Side-chain swaps in a minibinder against a Corallococcus SRPBCC domain-containing protein

This site on an SRPBCC domain-containing protein from Corallococcus sets a few hydrophobic side chains among charged and polar groups. A binder has to cover the nonpolar patch while replacing the hydrogen bonds that the surrounding groups would otherwise make with water.

Target sequence: MPRPHSLTLQRQLSATAEEAFDFWVNPSKVASWWGPNAGDTSDVRMLDLRVGGKYRVLTHAPNGDTYDFTGEFRALEPGRKVSFTWEIEKSGPSQVTVTFEEQSGGTRLTLVHEGLQSEQDRDGCIDGWNGALDKLEREARQWASGQGEAPAPP

Starting binder, 77 residues: MSEELKKALKKADEEIKSGKYSSMQFHKLVGKKMRKAEAEGNEELYNDLLTIREAGEEAFEKLREKQEKEEEKKENQ

Predicted starting complex, target first:
């Protein structure tokens, strides 16, 4: 057997655990960071926030490519845990679990993505999640400071 | 089945077996083409792409099954 492949990533966020959790379940906040690349724009087409509820995010890359992310929520524990199935372009479901541990100076986020079909898919998801999580860290810091919400004057 | 579709199915099978695409890469490529076909109103191409996606899914499943059997033999040796 090649066993299902998995990855684990950890990040330190400058937000409370409740604020960090909100970035994963609030459509406007999800749209601000979802997608593998710095220049991506994301459109949350569906987010039914309940266990068994479905989500769909369309991401538009600067080069004109689009990516269709879909899945279903499997656990929703505010400020502690969100888990969901995940697939890109109907590639078949995998499982993502995100946990939040509040610590001195912020929140430790742990992301575990399981059920990937190959090492190549896992490595691609490592790269994609790292790009998305870089944006999440920035957005969470800006929300905590209150400065990232106002556009700069010309 | 059109000759164009037969050629595309054979090409997809060969590319998957040779490792040119992971499952995610294959689905991203086909999905991009399907969205273009839908936007252009090309229903025939869209349906052909659905067939190609289904065939690719089957090819990836067969690769996983083959790898599982090979790993079981290695663990039993």
């Amino acid at each position: 057997m090649p066993r299902p492949h998995s990855l684990t990533l950890q990040r330190q966020l400058s937000a409370t655990a409740e604020e960090a959790f909100d970035f994963w379940v609030n459509p406007s906040k999800v749209a601000s960071w979802w997608g593998p690349n710095a220049g991506d724009t994301s459109d949350v087409r569906m987010l039914d926030l309940r266990v068994g509820g479905k989500y769909r995010v369309l991401t538009h890359a600067p080069n004109g490519d689009t990516y269709d992310f879909t899945g279903e929520f499997r656990a929703l524990e505010p400020g502690r845990k969100v888990s969901f199935t995940w697939e890109i372009e109907k590639s078949g479901p995998s499982q993502v679990t995100v946990t939040f541990e509040e610590q001195s100076g912020g929140t430790r986020l742990t992301l575990v993505h399981e059920g990937l079909q190959s090492e190549q898919d896992r490595d691609g998801c490592i790269d994609g999640w790292n790009g998305a999580l870089d944006k999440l860290e920035r957005e969470a810091r800006q929300w905590a400071s209150g400065q990232g919400e106002a556009p700069a004057p010309p | 089945m059109s000759e164009e579709l037969k050629k595309a199915l054979k090409k997809a099978d060969e590319e998957i077996k040779s490792g040119k695409y992971s499952s995610m890469q294959f689905h991203k490529l086909v999905g991009k083409k399907m969205r273009k076909a839908e936007a252009e109103g090309n229903e025939e191409l869209y349906n052909d792409l659905l067939t190609i996606r289904e065939a690719g899914e089957e090819a990836f499943e067969k690769l996983r099954e083959k790898q599982e059997k090979e790993e079981e033999k290695k663990e039993n040796q």

All structures and binding effects described here are computed predictions, not experimental observations.

Initially, helix 2 of the binder places Met24 against the target's Trp86, Ile88, Asp121 and Cys125, while helix 3 reaches the target's Lys90, Gln117 and N-terminus. Each step applies two swaps to the current lead, the best design so far, so their separate effects can only be inferred.

Step 1. In the E68I/E71W variant, predicted recognition of the target is far poorer than in the starting design. Binder Glu68 originally rests against target Met1 and Pro2, while Glu71, also in helix 3, has no steady partner. The more hydrophobic variant cannot be placed reliably, leaving its contacts unknown, and the starting design remains the current lead.

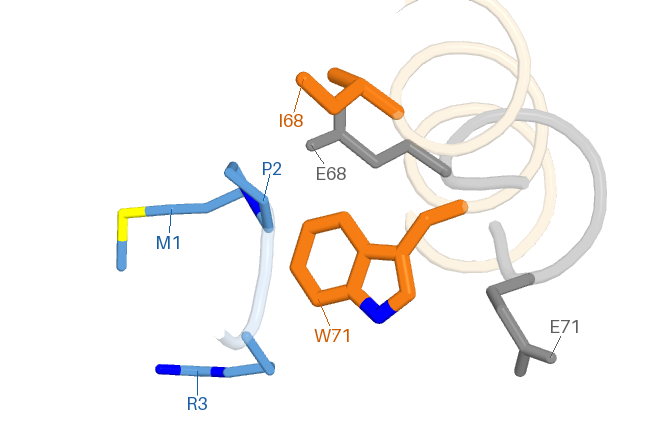
E68I and E71W near target Met1, Pro2 and Arg3, with old side chains gray, new ones orange and target residues blue. In every panel, a dashed line is a polar contact in that particular model; the discussion ignores those that don't recur across predictions.

Step 2. Think of M24V with K32P as roughly neutral for predicted binding. In helix 2, Val24 keeps target Ile88 and Asp121 but loses Trp86 and Cys125, and position 32 trades a salt bridge with target Asp65 for packing against Glu89. Binder His27 loses its hydrogen bond to the target's Lys90 backbone. Binder Arg35 leaves target Thr66 for Leu58 and a salt bridge with Asp68, near the like-charged Arg56. Gains and losses may cancel, and neither swap is kept.

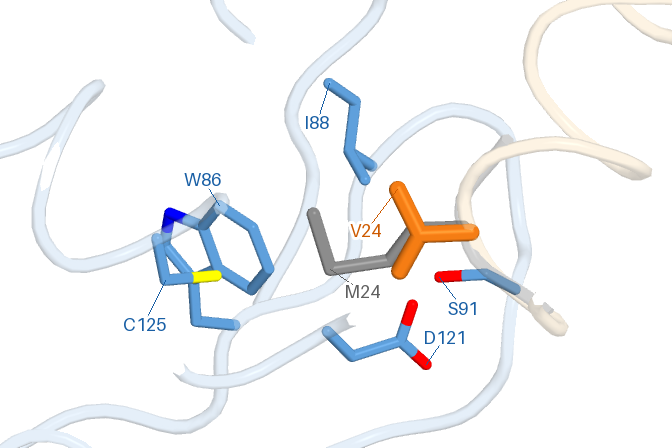
M24V beside target Trp86, Ile88, Asp121 and Cys125.

Step 3. The change is K17F with S22R, and the binder's modelled hold is far looser. Binder Lys17, in helix 1, makes no steady contact, whereas the loop residue Ser22 hydrogen-bonds to target Asp121. No dependable complex emerges. Arginine may be too large here despite its complementary charge, and the pair is dropped.

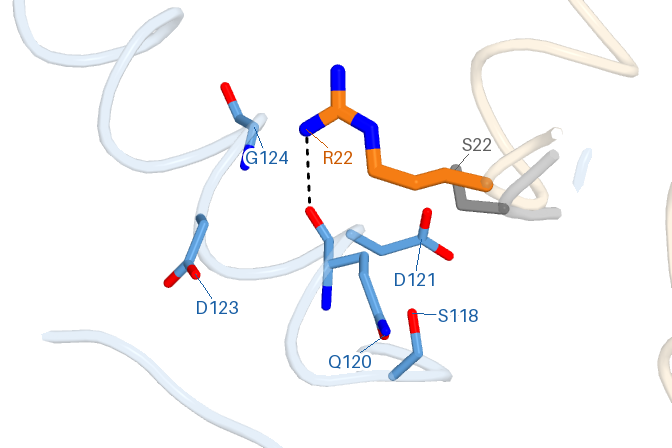
S22R near target Ser118, Gln120, Asp121 and Asp123.

Step 4. K28E with Q67N is flagged as probably far looser than the current lead in the prediction. Binder Lys28, in helix 2, lies against target Tyr67 and Ile88, while binder Gln67 has no steady partner. The variant's placement is uncertain, but a shorter, acidic side chain at 28 could sacrifice packing and repel nearby target carboxylates. The lead stands.

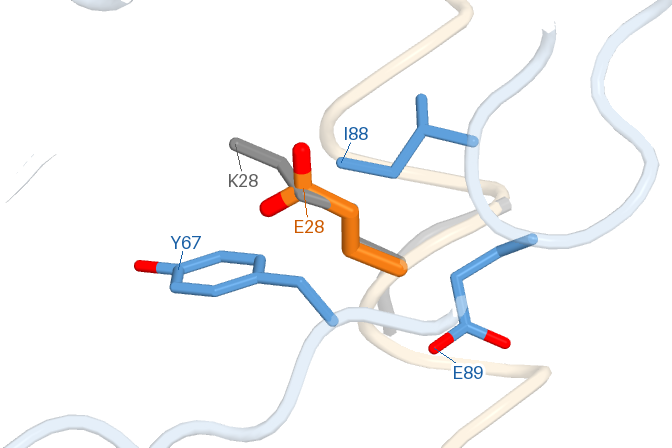
K28E beside target Tyr67, Ile88 and Glu89.

Step 5. In the E57A/E75M variant, predicted recognition is improved over the current lead. Binder Glu57 only grazes target Lys90, Ala57 makes no steady contact, and position 75, also in helix 3, has none before or after. Binder Glu68 loses its packing against target Met1. These contacts do not explain the gain. Both swaps are carried forward.

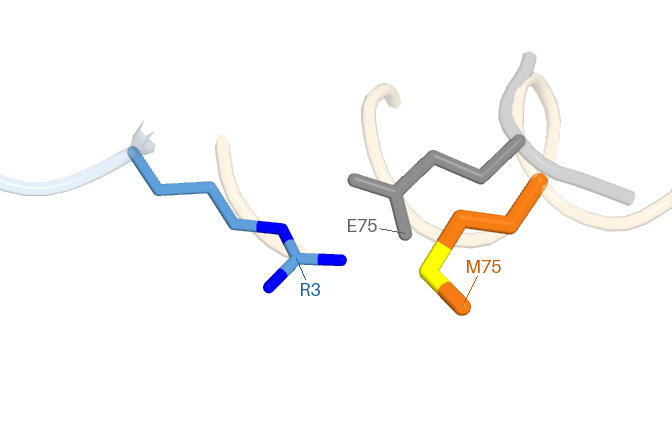
E75M near target Arg3, with the old binder laid onto the new pose.

Step 6. Think of R53L with R64F as a large downgrade to predicted binding. In helix 3 of the lead, Arg53 rests on target Lys90, and Arg64 both packs against and hydrogen-bonds to target Gln117. The variant has no reliable placement and is discarded. Phenylalanine's inability to donate that hydrogen bond may contribute.

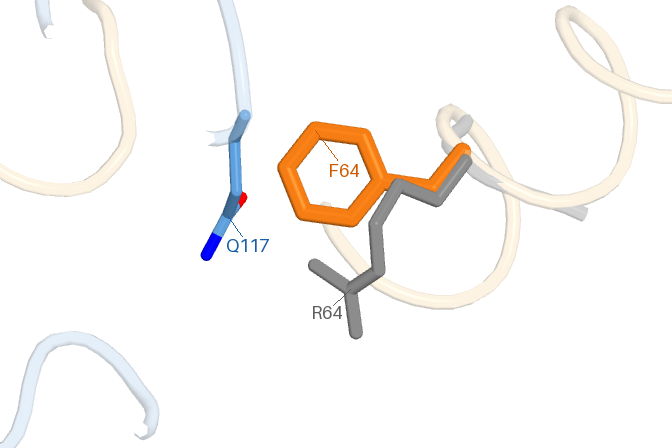
R64F beside target Gln117, with the variant laid onto the earlier design's pose.

Step 7. The change is R64E with E71F, and the computed hold is far looser. Binder position 64 gives up target Gln117 and lies against Arg3 instead. Binder Phe71 covers target Met1 and Pro2, where Glu71 merely brushed Met1. The added nonpolar contact apparently cannot make up for the lost interaction, and neither swap is retained.

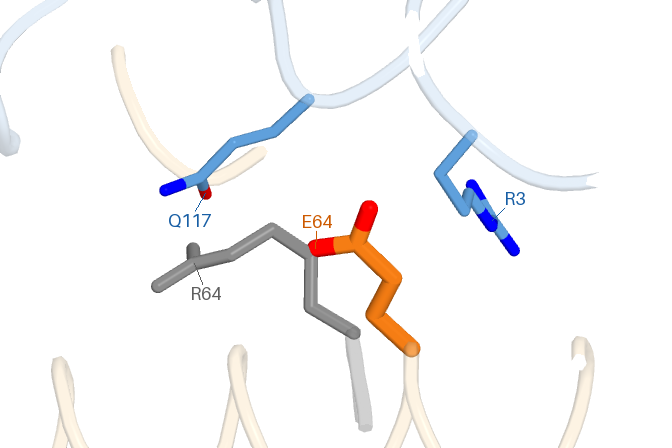
R64E with target Arg3 and Gln117.

Step 8. K32G with R35H is flagged as probably tighter than the current lead in the prediction. In helix 2, Gly32 forfeits the salt bridge to target Asp65. Binder Arg35 had packed against target Thr66, hydrogen-bonded to its backbone and formed a salt bridge with Glu89; His35 packs against both residues and hydrogen-bonds to Glu89. Binder His27 also gains a hydrogen bond to the Glu89 backbone. Shorter side chains may let the helix settle better against this target loop. Both swaps join the lead.

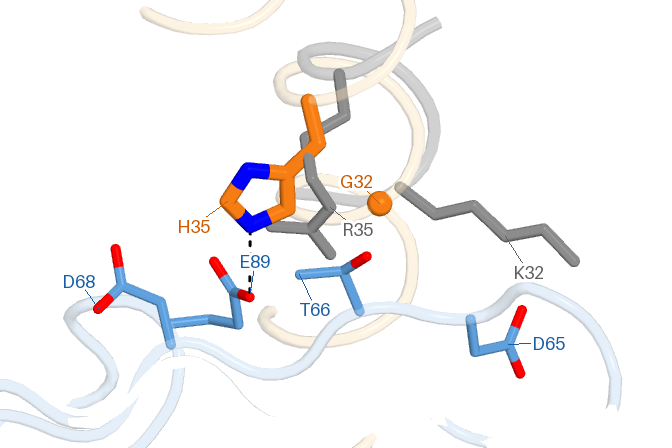
K32G and R35H near target Asp65, Thr66, Asp68 and Glu89.

Step 9. In the G31H/E61Q variant, predicted recognition is far poorer than in the current lead. Binder Gly31, in helix 2, lightly touches target Glu89, while Glu61 in helix 3 has no steady contact. No trustworthy complex is obtained, possibly because a ring at 31 crowds the target loop. The lead is unchanged.

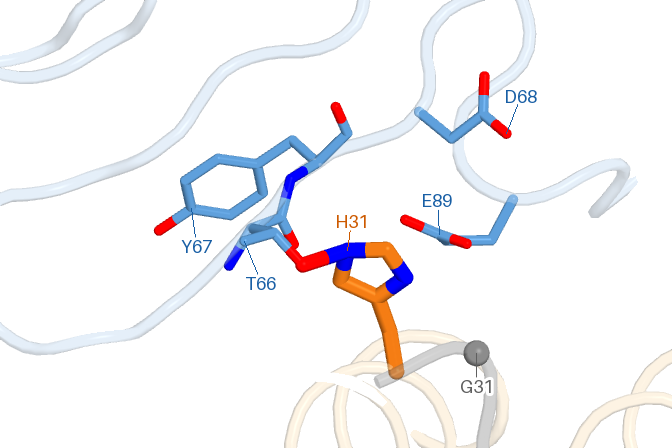
G31H near target Thr66, Tyr67, Asp68 and Glu89.

Step 10. Think of H27K with E72R as a large downgrade to expected binding. Binder His27 hydrogen-bonds to the backbone of target Glu89 and Lys90 and packs against both and Ser91; binder Glu72 has no steady partner. The variant cannot be positioned with confidence and is set aside. Flexible lysine probably cannot reproduce the ring's shape and bonding geometry.

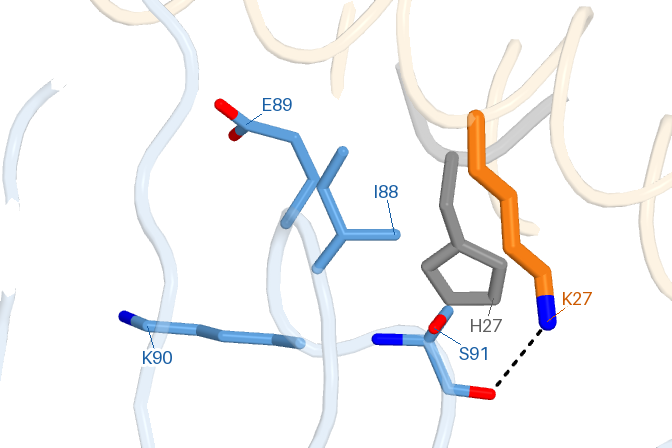
H27K beside target Ile88, Glu89, Lys90 and Ser91.

Step 11. The change is Q67I with E68D, and the modelled hold is far looser. In the current lead, Glu68 packs against target Met1 and Pro2 and hydrogen-bonds to the Met1 backbone. Asp68, one methylene shorter, makes no steady contact, nor does either residue at binder position 67. Binder Ser23 and Arg64 also lose their hydrogen bonds to target Gln117. Charge alone seems insufficient at 68, and the pair is dropped.

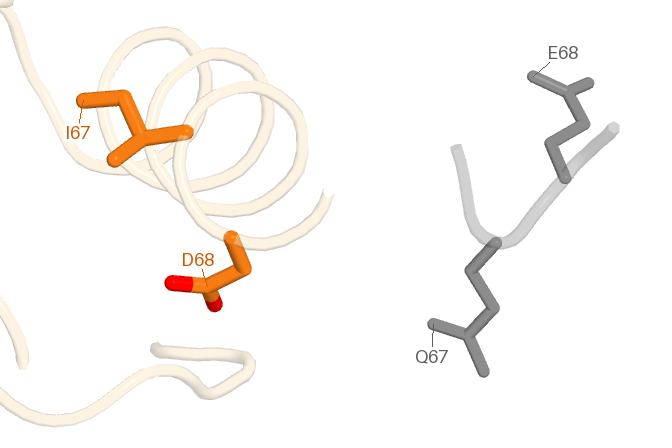
Q67I and E68D, with the old binder laid onto the new pose and no target residue near enough to draw.

Step 12. S23V with E68D is flagged as probably far looser than the current lead in the prediction. Valine removes the helix 2 hydroxyl that bonds to target Gln117, and aspartate again shortens the side chain that reaches target Met1. Either could account for a variant with no dependable placement. Neither is kept.

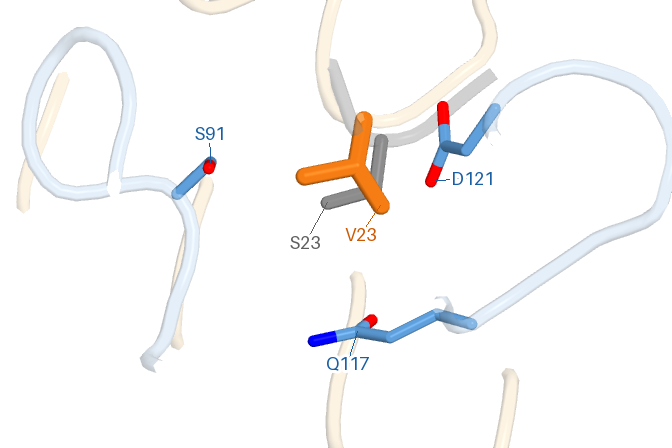
S23V near target Ser91, Gln117 and Asp121.

Step 13. In the S22T/M24H variant, predicted recognition is far poorer than in the current lead. Binder Ser22 and the Met24 backbone both hydrogen-bond to target Asp121, while the methionine side chain covers the hydrophobic patch. The new contacts are uncertain. Polar histidine may suit that patch less than methionine or valine, although threonine's extra methyl could also interfere. The lead stands.

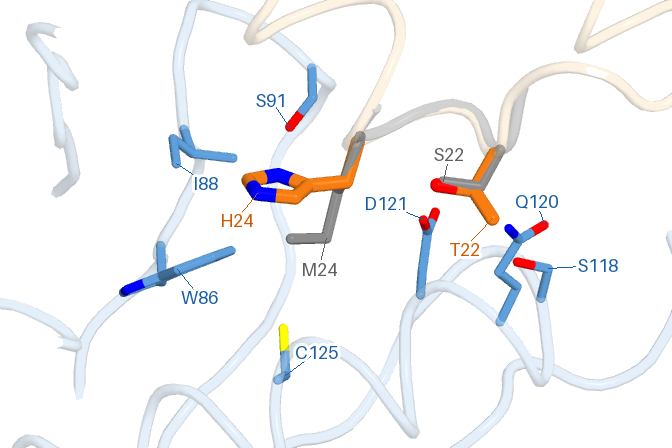
S22T and M24H near target Trp86, Ile88, Asp121 and Cys125, with the variant laid onto the earlier design's pose.

Step 14. Think of H27S with R64H as a large downgrade to predicted binding. The swaps shorten two binder side chains, which hydrogen-bond respectively to the target's Glu89–Lys90 backbone and to Gln117. Both replacements may fall short of those partners, but there is no reliable complex to confirm it. The variant is discarded.

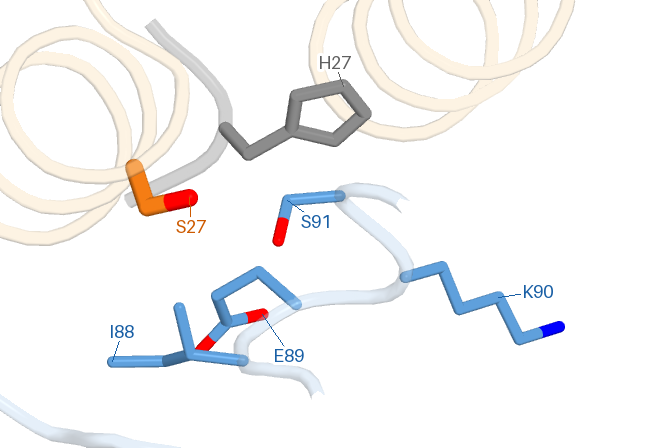
H27S beside target Ile88, Glu89, Lys90 and Ser91.

Step 15. The change is F60V with E68Q, and the computed hold is far looser. In helix 3, Val60 loses phenylalanine's glancing contact with target Gln117, and Gln68 no longer engages target Met1 or Pro2. Binder Arg64 also loses its hydrogen bond to Gln117. Together with step 11, this suggests that position 68 needs both length and charge, though F60V may contribute. The lead is unchanged.

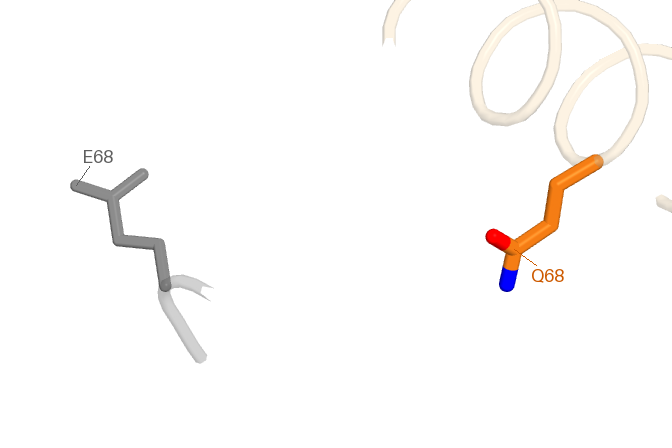
E68Q, with the old binder laid onto the new pose and no target residue within drawing range.

Step 16. S22A with S23G is flagged as probably far looser than the current lead in the prediction. The binder's serines hydrogen-bond to target Asp121 and Gln117 respectively, whereas Ala22 and Gly23 only skim Asp121. Losing the hydroxyls is a plausible cause, and glycine may also loosen the start of helix 2. Both serines stay.

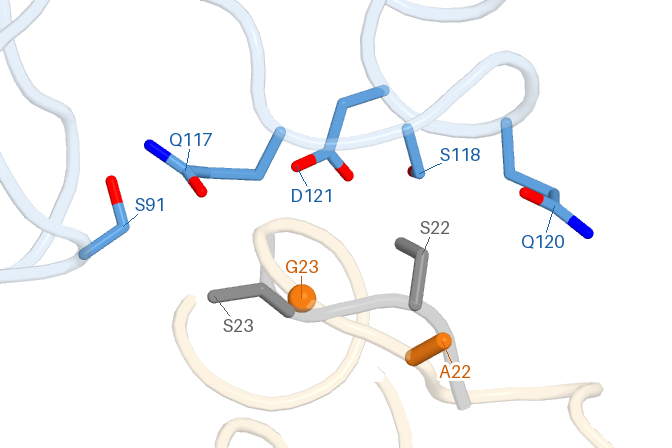
S22A and S23G near target Gln117, Ser118 and Asp121.

Step 17. In the K28Y/R53K variant, predicted recognition is far poorer than in the current lead. Beforehand, binder Lys28 lies against target Tyr67 and Ile88, and binder Arg53 against target Lys90. Tyrosine may be too bulky, or lysine a poor stand-in for arginine, but the uncertain placement leaves this unresolved. Neither swap is retained.

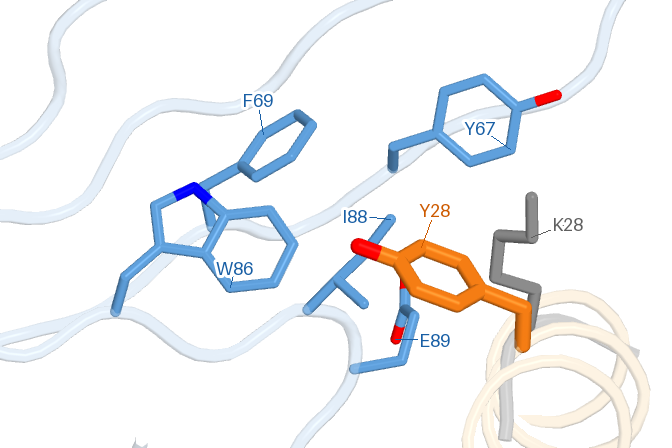
K28Y near target Tyr67, Phe69, Trp86 and Ile88, with the variant laid onto the earlier design's pose.

Step 18. Think of H27W with R64I as a large downgrade to expected binding. Tryptophan may overfill the space that binder His27 occupies beside target Glu89 to Ser91, and isoleucine cannot supply binder Arg64's hydrogen bond to target Gln117. No convincing complex results, and the lead stands.

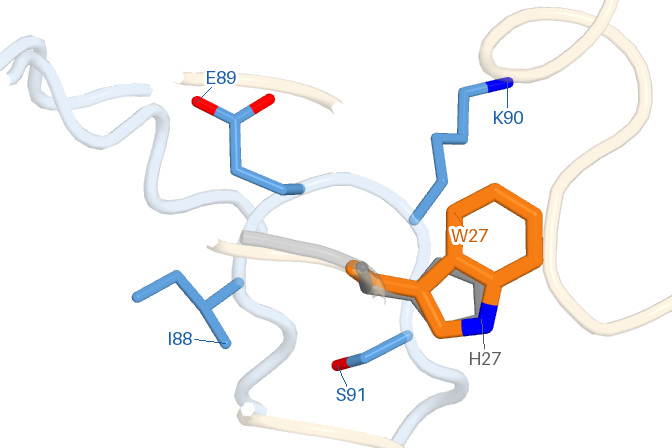
H27W beside target Ile88, Glu89, Lys90 and Ser91.

Step 19. The change is H35T with R64Y, and the modelled hold is looser. Binder Thr35 loses histidine's packing and hydrogen bond with target Glu89 and only grazes Thr66. Binder Tyr64 still rests against target Gln117, without the hydrogen bond. That surviving contact may be why the decline is milder than in other variants altering Arg64. The pair is dropped.

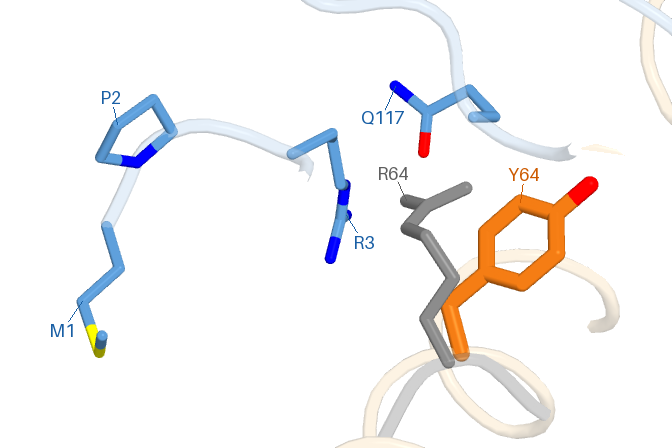
R64Y near target Met1, Pro2, Arg3 and Gln117.

The best design overall is the lead from step 8, carrying K32G, R35H, E57A and E75M. It is predicted to bind far better than the starting design, and its interface is modelled with confidence.

Final sequence: MSEELKKALKKADEEIKSGKYSSMQFHKLVGGKMHKAEAEGNEELYNDLLTIREAGAEAFEKLREKQEKEEEKKMNQ

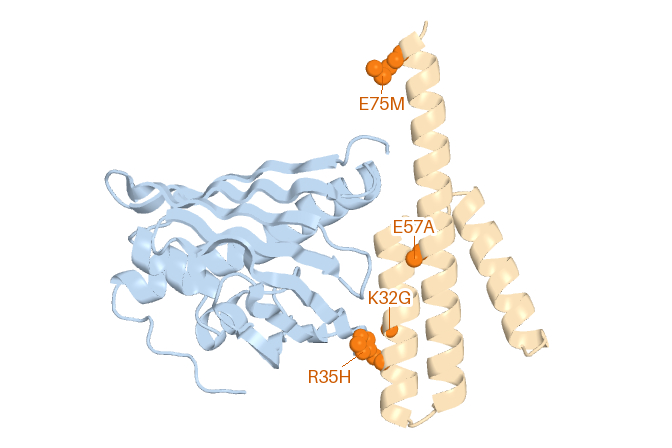
The whole final complex, with the target pale blue, the binder pale orange and side chains that differ from the start as orange spheres.

The predictions favor a small hydrophobic center surrounded by well-placed hydrogen bonds. At the center, binder Met24 covers target Trp86, Ile88 and Cys125, and binder Lys28 lies along target Tyr67 and Ile88. Around them, the favored binder side chains are small hydroxyls at 22 and 23 for target Asp121 and Gln117, and histidines at 27 and 35 for the target's Glu89 loop and Thr66. Helix 3 contributes long, charged side chains: Arg53 for target Lys90, Arg64 for target Gln117 and Glu68 for the target's N-terminus. The binder's original Lys32 salt bridge appears dispensable, and Ala57 and Met75 are favored together without an evident contact to explain it.

The predictions argue against added bulk at binder positions 22, 28 and 31, a polar ring at 24, an acid at 28, and shortening or removing the hydrogen-bonding groups of the final design. Because every swap has a partner, these preferences are inferences, best supported at binder Ser22, His27, Arg64 and Glu68, where several different replacements all accompany weaker predicted binding.